Side-chain swaps in a nanobody against a halobacterial output domain-containing protein

The target was a halobacterial output domain-containing protein, modelled with this sequence: MSPSSPTSSANARSYAVIEAVATEMDVHPTELPEKLYDVVDPGSLDSLFANKTPTDGTVTFTYCDYTVTVTANGDVSLE

The starting nanobody, numbered sequentially along its chain, was: QVQLVESGGGLVQAGGSLRLSCAVSGRVSDSMSFGWFRQAPGKEREFVAGIAGRRQVTYVADSAKGRFTISRDNAKNSVYLQMDSLKPEDTALYYCAADTGDGPRLRFEPSDYDYWGQGTQVTVSS

A model of the two together, with the target as the first chain:
């Protein structure tokens, strides 16, 4: 986790995803086998929920061999 | 440079299912992003679901959550919207749209999409 990067977008869902996957794999985020930006644009992932878009729904993708689901309330689920 | 043709619409009873197809032709790449939008009479076109970039990140509107699934078959150059548990309020003209920009950006506004199909009508009777 990097609390020293506290921009509004930086406290957002992209950091939560990286942290959740790194924690599940028991590695430091820099040791993850994929970079998040190769999967999804972190800025648009962060802004999805910051703008109160009509998609108060979900985003789903595969990252580091986990199926990741991110919801509007900030929950990150791994499978 | 990209052409989109929707099909699979029709009349269905509430609680039923439909699968919409979007045939994509022209300059198609696996880094493209697609969305499904819908427009009911007298309403603005609204986002339903999207699939973004080479990794096929999916995202759905709250109104479609748990009921609709977007997918892409690169071998068939097709995008699909599986619609389950249909409700009368899902009645609309459904459009497929494409964004040829770089990167897997999550796009929600009609103005974010460069190419559009003609639409396919979905009518859900009570």
């Amino acid at each position: 986790m990097s609390p020293s990067s506290p921009t509004s977008s930086a406290n957002a869902r992209s950091y939560a995803v990286i942290e959740a996957v790194a924690t599940e794999m028991d590695v430091h985020p820099t040791e993850l086998p994929e970079k998040l930006y190769d999967v999804v644009d972190p800025g648009s992932l962060d802004s999805l929920f910051a703008n109160k878009t009509p998609t108060d729904g979900t985003v789903t993708f595969t990252y580091c061999d986990y199926t990741v689901t991110v919801t509007a309330n900030g929950d990150v689920s791994l499978e | 440079q990209v052409q989109l043709v929707e099909s699979g619409g029709g009349l269905v009873q509430a609680g039923g299912s439909l699968r919409l197809s979007c045939a994509v032709s022209g300059r198609v790449s696996d880094s493209m992003s697609f969305g499904w939008f819908r427009q009911a009479p007298g309403k603005e076109r609204e986002f339903v679901a999207g699939i973004a970039g080479r990794r096929q990140v999916t995202y759905v509107a709250d109104s479609a959550k748990g009921r609709f699934t977007i997918s892409r078959d690169n071998a068939k150059n097709s995008v699909y919207l599986q619609m389950d548990s249909l409700k009368p309020e899902d009645t609309a003209l459904y459009y497929c749209a494409a964004d040829t920009g770089d990167g897997p950006r999550l796009r929600f506004e009609p103005s974010d999409y460069d190419y559009w199909g003609q639409g396919t009508q979905v009518t859900v009777s009570s």

All structures and binding outcomes were computed predictions based on modelled interfaces, and none was measured.

In step 1, p.Arg105Lys/p.Leu106Thr in CDR3 was predicted to bind far more weakly than the starting design. Arg105 had rested against target Asp41, while Leu106 had nestled among target Val40, Ser44, Leu45 and Val59, with a backbone hydrogen bond to Ser44. The variant could not be placed reliably on the target. A small, polar threonine probably filled that largely hydrophobic site poorly, although the lysine may also have contributed.

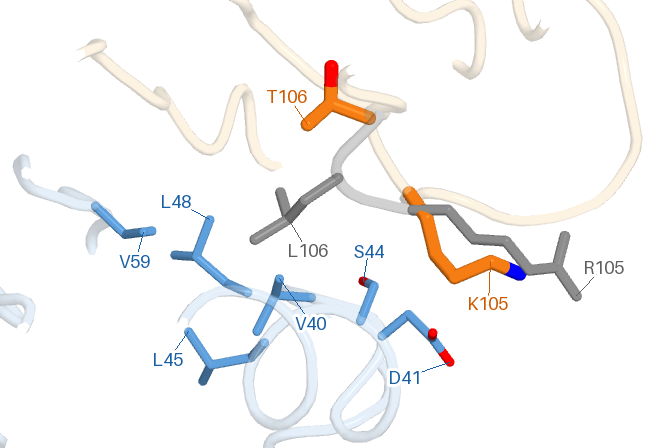
Close-up of p.Arg105Lys/p.Leu106Thr, with old side chains in gray, new ones in orange and target residues, including Val40, Asp41 and Leu45, in blue. Throughout, dashed lines are the polar contacts of just the one model drawn; some don't hold up in repeat predictions, and the text doesn't count them.

Step 2 introduced p.Ser29Asp/p.Pro104Asn, and the modelled interface improved. Neither residue at CDR1 position 29 made a lasting contact with the target. In CDR3, Pro104 had lain against target Val39 and Val40, its backbone hydrogen-bonded to that of Asp41. Asn104 kept this bond, lay against Val40 and Asp41, and added a hydrogen bond to the backbone of target Tyr37, while framework Phe47 lost contact with target Thr55. The added bond, which proline cannot donate, was a plausible source of the gain, but the swaps were not separated. Both were carried forward.

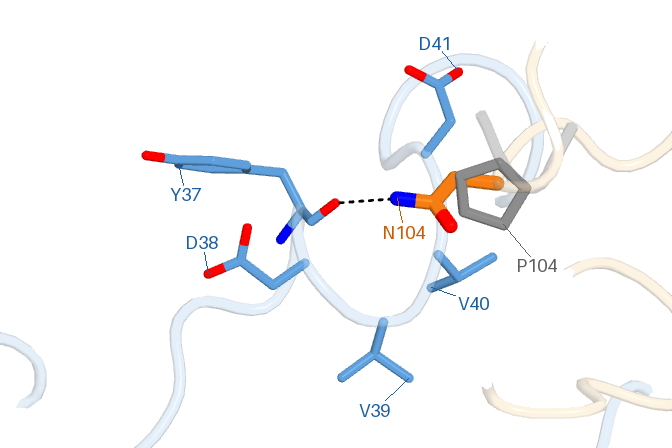
The p.Pro104Asn swap beside target Tyr37 through Asp41.

In step 3, p.Thr58Asn/p.Asn104Tyr was expected to be a much weaker binder than the best design so far. Binder Thr58, in CDR2, had hydrogen-bonded to the backbone of Thr60 in a target strand, and Asn104 to that of target Tyr37. No dependable binding geometry emerged. Asparagine may have supported strand pairing less well than beta-branched threonine, or tyrosine may have been too bulky at position 104.

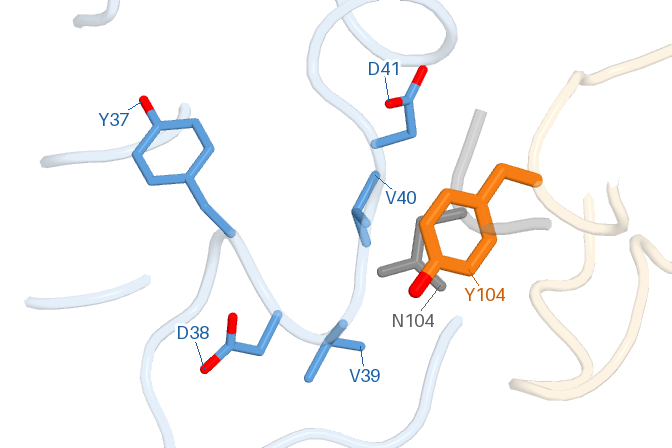
The p.Asn104Tyr swap with target Tyr37 through Asp41.

Step 4, p.Val57Ile in CDR2, was predicted to destabilize the complex greatly. Val57 had touched target Val39, Val40 and Phe61, whereas isoleucine kept only Val40 and Phe61. Binder Arg55 also lost Val39, although Phe47 regained target Thr55 and framework Asp62 was relieved of a close like-charge approach to target Asp56. The extra methylene may have disturbed a snug fit around Val39.

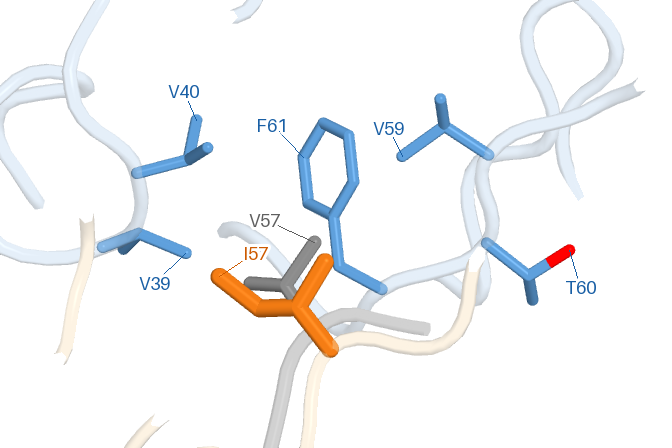
The p.Val57Ile swap near target Val39, Val40 and Phe61.

With p.Val57Ile/p.Tyr59Ile in step 5, predicted binding was essentially unchanged from the best design so far, and neither swap was kept. Ile57 again lacked the contact with target Val39. Also in CDR2, Tyr59 had reached target Leu48 and Val59, but Ile59 reached only Val59. Asn104 gained a hydrogen bond to the backbone of target Asp38, and framework Lys65 lost contact with target Thr58. Ile59 thus appeared to offset the cost of Ile57, though the contacts did not clearly show how.

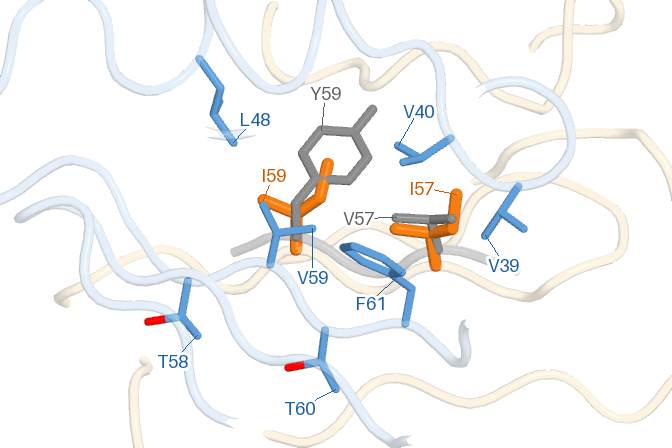
The p.Val57Ile/p.Tyr59Ile swaps with target Val39, Val40, Leu48, Val59 and Phe61.

The modelled interface deteriorated sharply with p.Arg55Phe/p.Glu109Asp in step 6. Arg55, in CDR2, had formed a salt bridge with target Glu34, leaned on Val39 and hydrogen-bonded to the backbone of Thr62. Glu109, in CDR3, had only grazed target Lys52. The variant had no trustworthy placement. Phenylalanine could supply neither the charge nor the hydrogen bond of arginine, a likely cost, but the shorter acid at 109 could not be excluded.

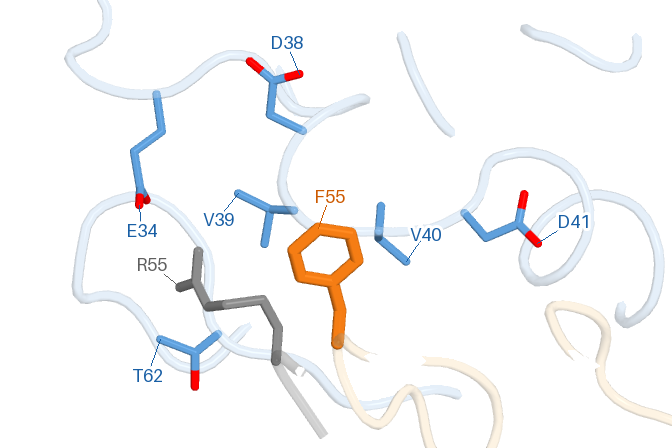
The p.Arg55Phe swap with target Glu34, Val39 and Thr62.

Step 7 tested p.Glu109Lys alone, which was expected to hurt binding severely. Despite the marginal contact between Glu109 and target Lys52, reversing the charge left the binding geometry uncertain. Repulsion between the lysines was a possible cause, although so slight a contact hardly explained so large an effect.

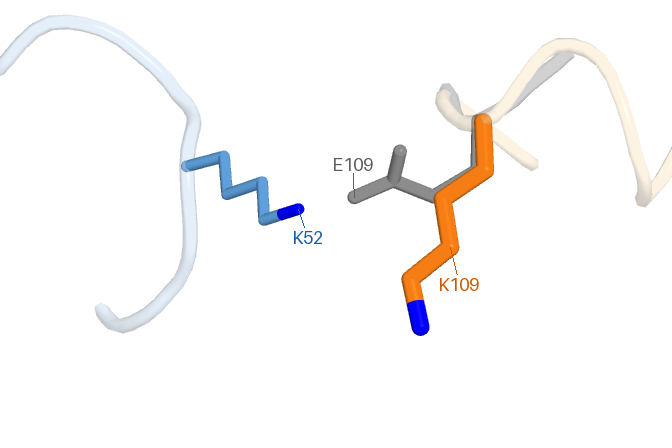
The p.Glu109Lys swap, overlaid on the earlier pose, with target Lys52.

In step 8, p.Thr58Asn/p.Leu106Pro was predicted to bind much more weakly. Binder Thr58 had paired with target Thr60, and Leu106 had occupied the site lined by target Val40, Leu45 and Val59. No reliable complex was obtained. Proline lacks the reach of leucine and could have distorted the backbone that bonded to target Ser44, but its effect was not separable from that of Asn58.

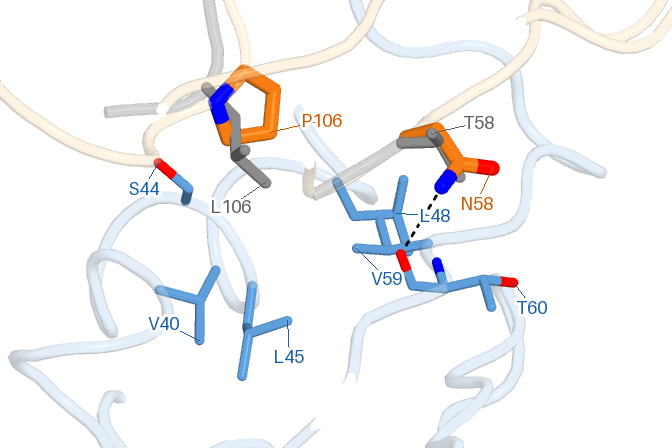
The p.Thr58Asn/p.Leu106Pro swaps with target Val40, Ser44, Leu45 and Thr60.

Step 9, p.Arg55Leu/p.Phe108Leu, gave a design expected to be a far weaker binder. The swaps removed the charge that paired with target Glu34 and the CDR3 ring that had rested on target Leu48, and the new contacts could not be assigned with confidence. Loss of the polar interactions of Arg55 would fit step 6, although neither step isolated it.

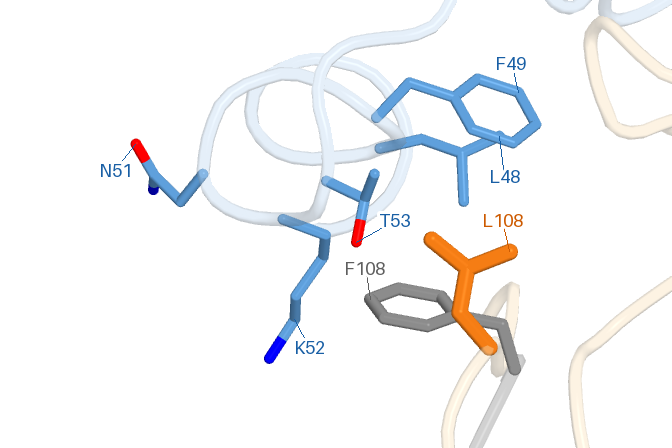
The p.Phe108Leu swap near target Leu48, Phe49 and Lys52.

In step 10, p.Arg55Lys was predicted to destabilize the complex markedly. Lysine preserved the salt bridge with target Glu34 and the contact with Val39, but lost the hydrogen bond to the backbone of Thr62. Positive charge alone therefore seemed insufficient. The broad guanidinium group of arginine can probably engage the acid and the backbone together in a way that the single amine of lysine cannot.

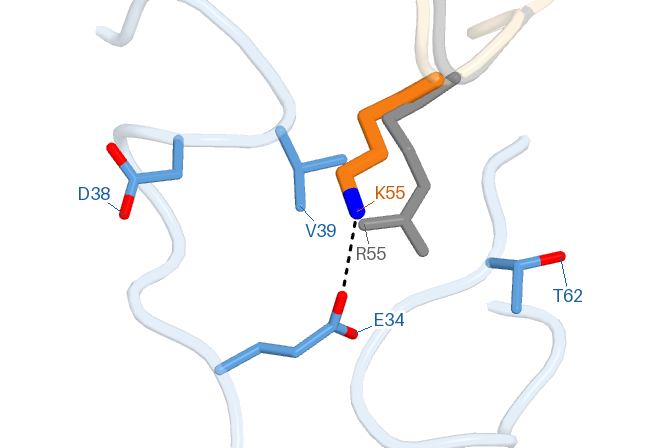
The p.Arg55Lys swap with target Glu34, Asp38, Val39 and Thr62.

Step 11 combined p.Gln56Gly/p.Leu106Ile, and the modelled interface deteriorated greatly. Gln56, in CDR2, had merely brushed target Thr60, whereas Leu106 had sat among target Val40, Ser44, Leu45 and Val59. The variant found no well-defined position. Glycine may have loosened CDR2, or isoleucine, which branches closer to the backbone, may have been a poor shape for the leucine site.

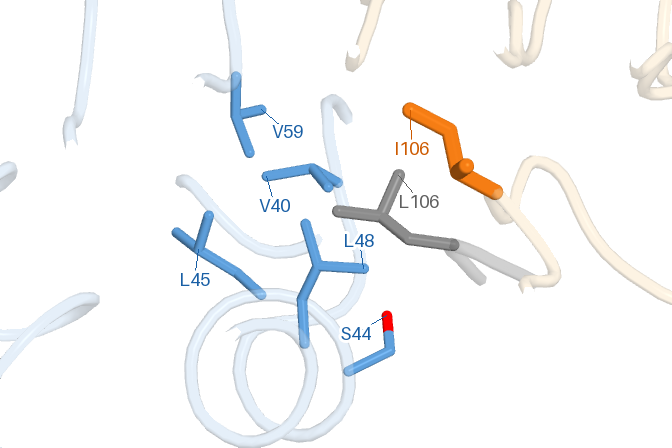
The p.Leu106Ile swap, overlaid on the earlier pose, with target Val40, Leu45 and Val59.

In step 12, p.Val57Tyr was predicted to bind far more weakly. Valine had fitted against target Val39, Val40 and Phe61, and with tyrosine no credible arrangement was found. Together with step 4, this suggested limited room at position 57, even though isoleucine had been tolerated alongside Ile59.

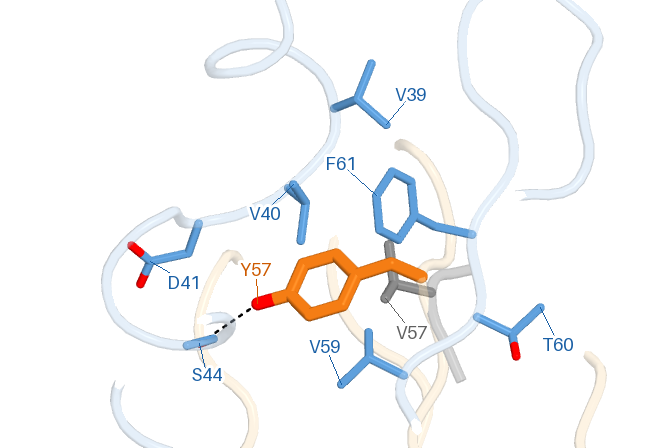
The p.Val57Tyr swap among target Val39, Val40 and Phe61.

The pair in step 13, p.Thr58Lys/p.Arg105Tyr, was expected to hurt binding greatly. In the best design so far, Arg105 formed a salt bridge with target Asp41, and binder Thr58 paired with target Thr60. The variant's placement was unresolved. Either losing the charge beside Asp41 or losing a beta-branched residue in the paired strand could have been responsible.

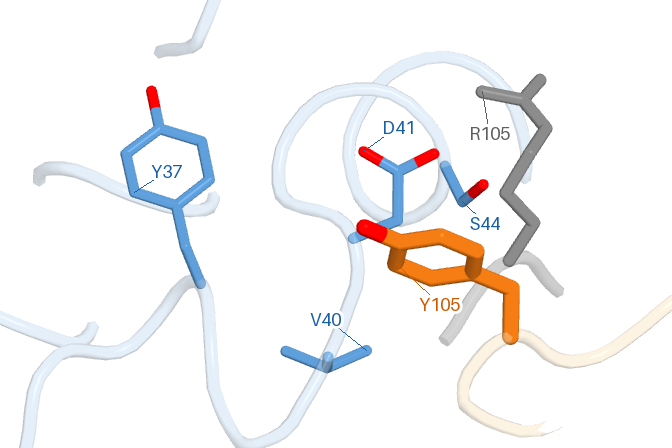
The p.Arg105Tyr swap with target Tyr37, Val40, Asp41 and Ser44.

Step 14, p.Tyr59His/p.Phe108Met, was predicted to destabilize the complex severely. Both original rings had touched target Leu48, and Tyr59 had also covered target Val59. The model offered no firm contacts for their replacements. The smaller, more polar histidine may have suited this hydrophobic surface poorly, but the share due to methionine was unknown.

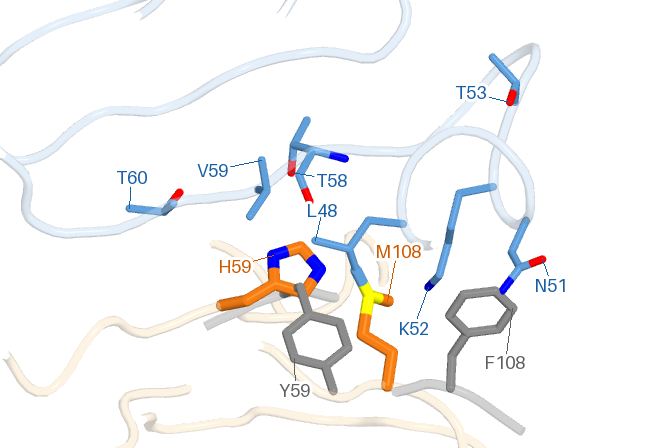
The p.Tyr59His/p.Phe108Met swaps near target Leu48, Thr53 and Val59.

In step 15, p.Phe108Thr was predicted to bind more tightly, and the swap was carried forward. Phe108 had rested on target Leu48, whereas Thr108 touched target Thr55. Framework Asp62 also lost its contact with the like-charged target Asp56. A small polar residue may have suited this target loop better, or allowed a shift that eased the repulsion. In either case, an aromatic ring appeared unnecessary at 108.

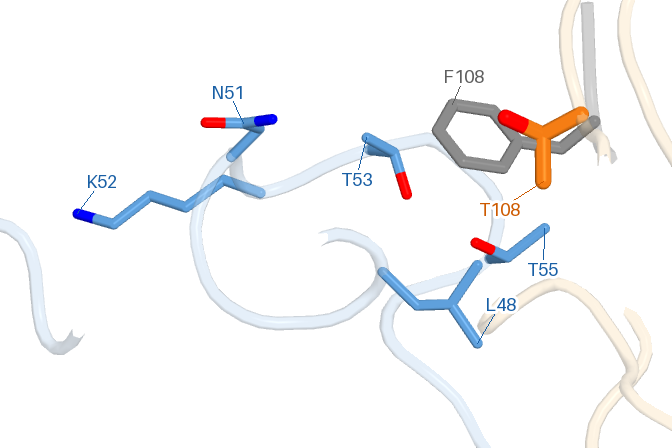
The p.Phe108Thr swap with target Leu48, Lys52 and Thr55.

Step 16, p.Thr58Ile/p.Tyr59Phe, was expected to give a stronger binder, and it became the best design so far. Ile58 maintained the backbone hydrogen bond with target Thr60. Tyr59 had by then touched only target Val59, and Phe59 reached Leu48 as well. In the framework, Phe47 gained contact with target Phe49 and Asp62 returned to target Asp56. Isoleucine favors strand geometry, and removing the tyrosine hydroxyl may have let the ring settle on the hydrophobic surface, but neither swap could be credited alone.

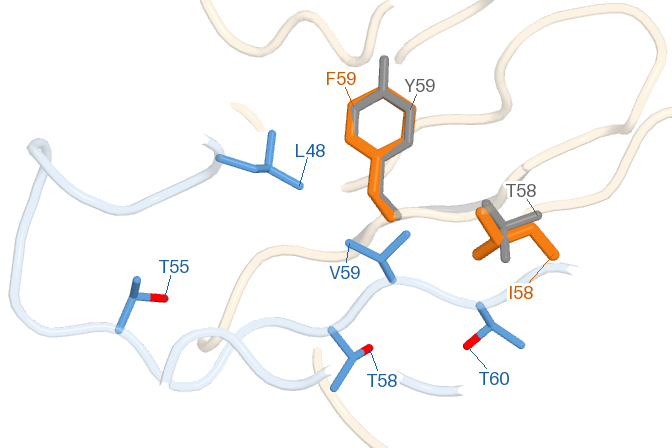
The p.Thr58Ile/p.Tyr59Phe swaps with target Leu48, Val59 and Thr60.

With p.Leu106Arg in step 17, the modelled interface deteriorated drastically. Leu106 had been surrounded by target Val40, Ser44, Leu45, Leu48 and Val59, and the arginine variant could not be positioned with any certainty. Burying a long, charged side chain among these mostly nonpolar residues was probably too costly. This single swap supported the importance of leucine suggested by steps 1, 8 and 11.

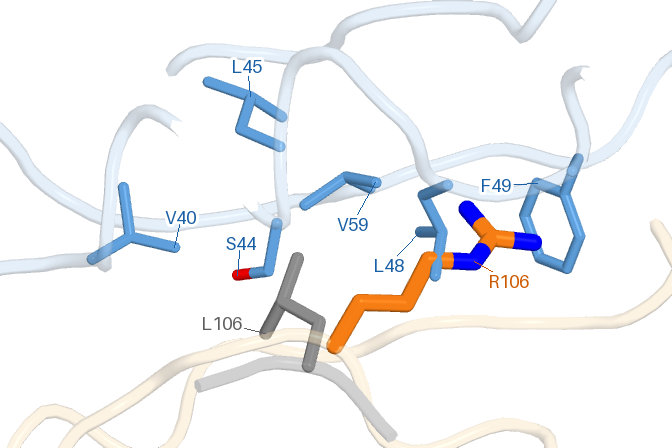
The p.Leu106Arg swap, overlaid on the earlier pose, with target Val40, Leu45, Leu48 and Val59.

In step 18, p.Asn104Phe was predicted to bind more weakly. Phenylalanine spread across target Asp38, Val39, Val40 and Asp41 and kept the backbone bond to Asp41. However, the hydrogen bond to target Tyr37 disappeared, and binder Val57 lost contact with Val39. Broader surface contact apparently did not compensate for these losses.

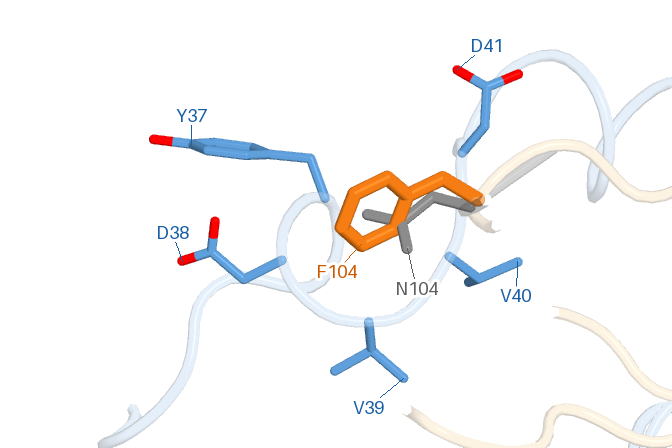
The p.Asn104Phe swap beside target Tyr37 through Asp41.

Step 19 restored two starting residues through p.Ile58Thr/p.Asn104Pro, which was expected to hurt binding. The backbone bonds to target Thr60 and Asp41 survived, but Pro104, back against target Val39 and Val40, made no bond to Tyr37. Binder Phe47 and Asp62 lost their contacts with target Phe49 and Thr55, respectively. The result agreed with steps 2 and 18 in favoring asparagine at 104, although the change at 58 may also have mattered.

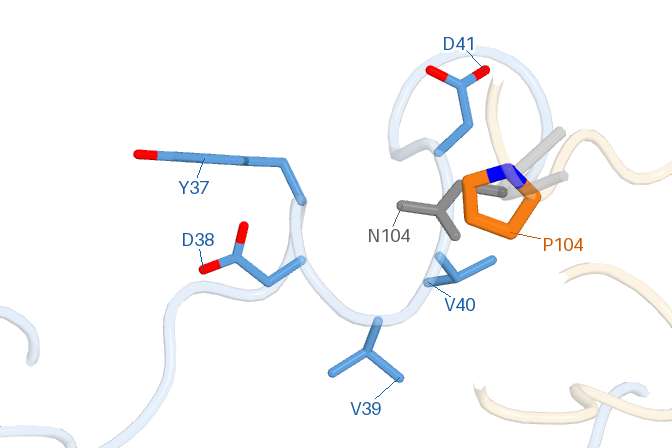
The p.Asn104Pro swap with target Tyr37 through Asp41.

The best design overall came from step 16. It carried p.Ser29Asp/p.Thr58Ile/p.Tyr59Phe/p.Pro104Asn/p.Phe108Thr, had a confidently modelled interface and was predicted to bind far more tightly than the starting nanobody.

Its sequence was: QVQLVESGGGLVQAGGSLRLSCAVSGRVDDSMSFGWFRQAPGKEREFVAGIAGRRQVIFVADSAKGRFTISRDNAKNSVYLQMDSLKPEDTALYYCAADTGDGNRLRTEPSDYDYWGQGTQVTVSS

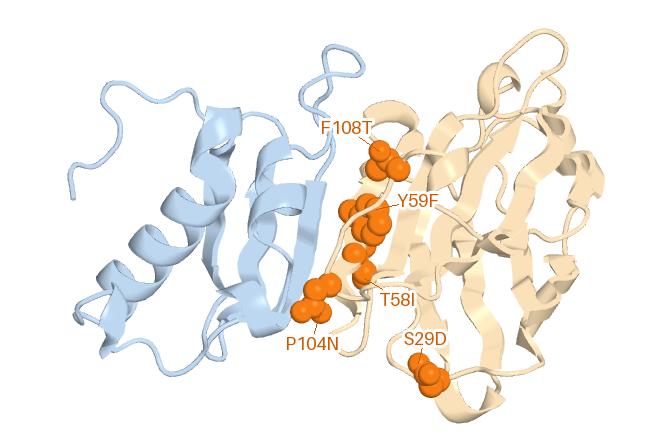
The whole final complex, with the target in pale blue, the binder in pale orange and side chains that differ from the start as orange spheres.

Overall, the predictions favored a binder that paired with the target's strand and covered the adjacent hydrophobic surface with closely fitting side chains. The backbones of binder Ile58 and Val60 bonded to target Thr60 and Thr58, respectively. Leucine was preferred at 106 for the site formed by target Val40, Leu45, Leu48 and Val59, and compact valine at 57 against target Val39, Val40 and Phe61. Isoleucine at 58 and phenylalanine at 59 were favored as a pair. At 108, threonine, which ended up against target Phe49, was preferred to phenylalanine.

Around this core, the predictions favored specific polar groups: arginine at 55 to reach both target Glu34 and the Thr62 backbone, asparagine at 104 for the backbone of target Tyr37, and glutamate at 109, which formed a salt bridge with target Lys52 in the final model. Arg105 stayed beside target Asp41, although it was never varied alone. Single swaps argued against lysine at 55 or 109, larger residues at 57, phenylalanine at 104 and arginine at 106. Even conservative swaps at 55 and 57 could carry a large predicted cost, so matching charge or hydrophobicity alone was a poor guide to this surface.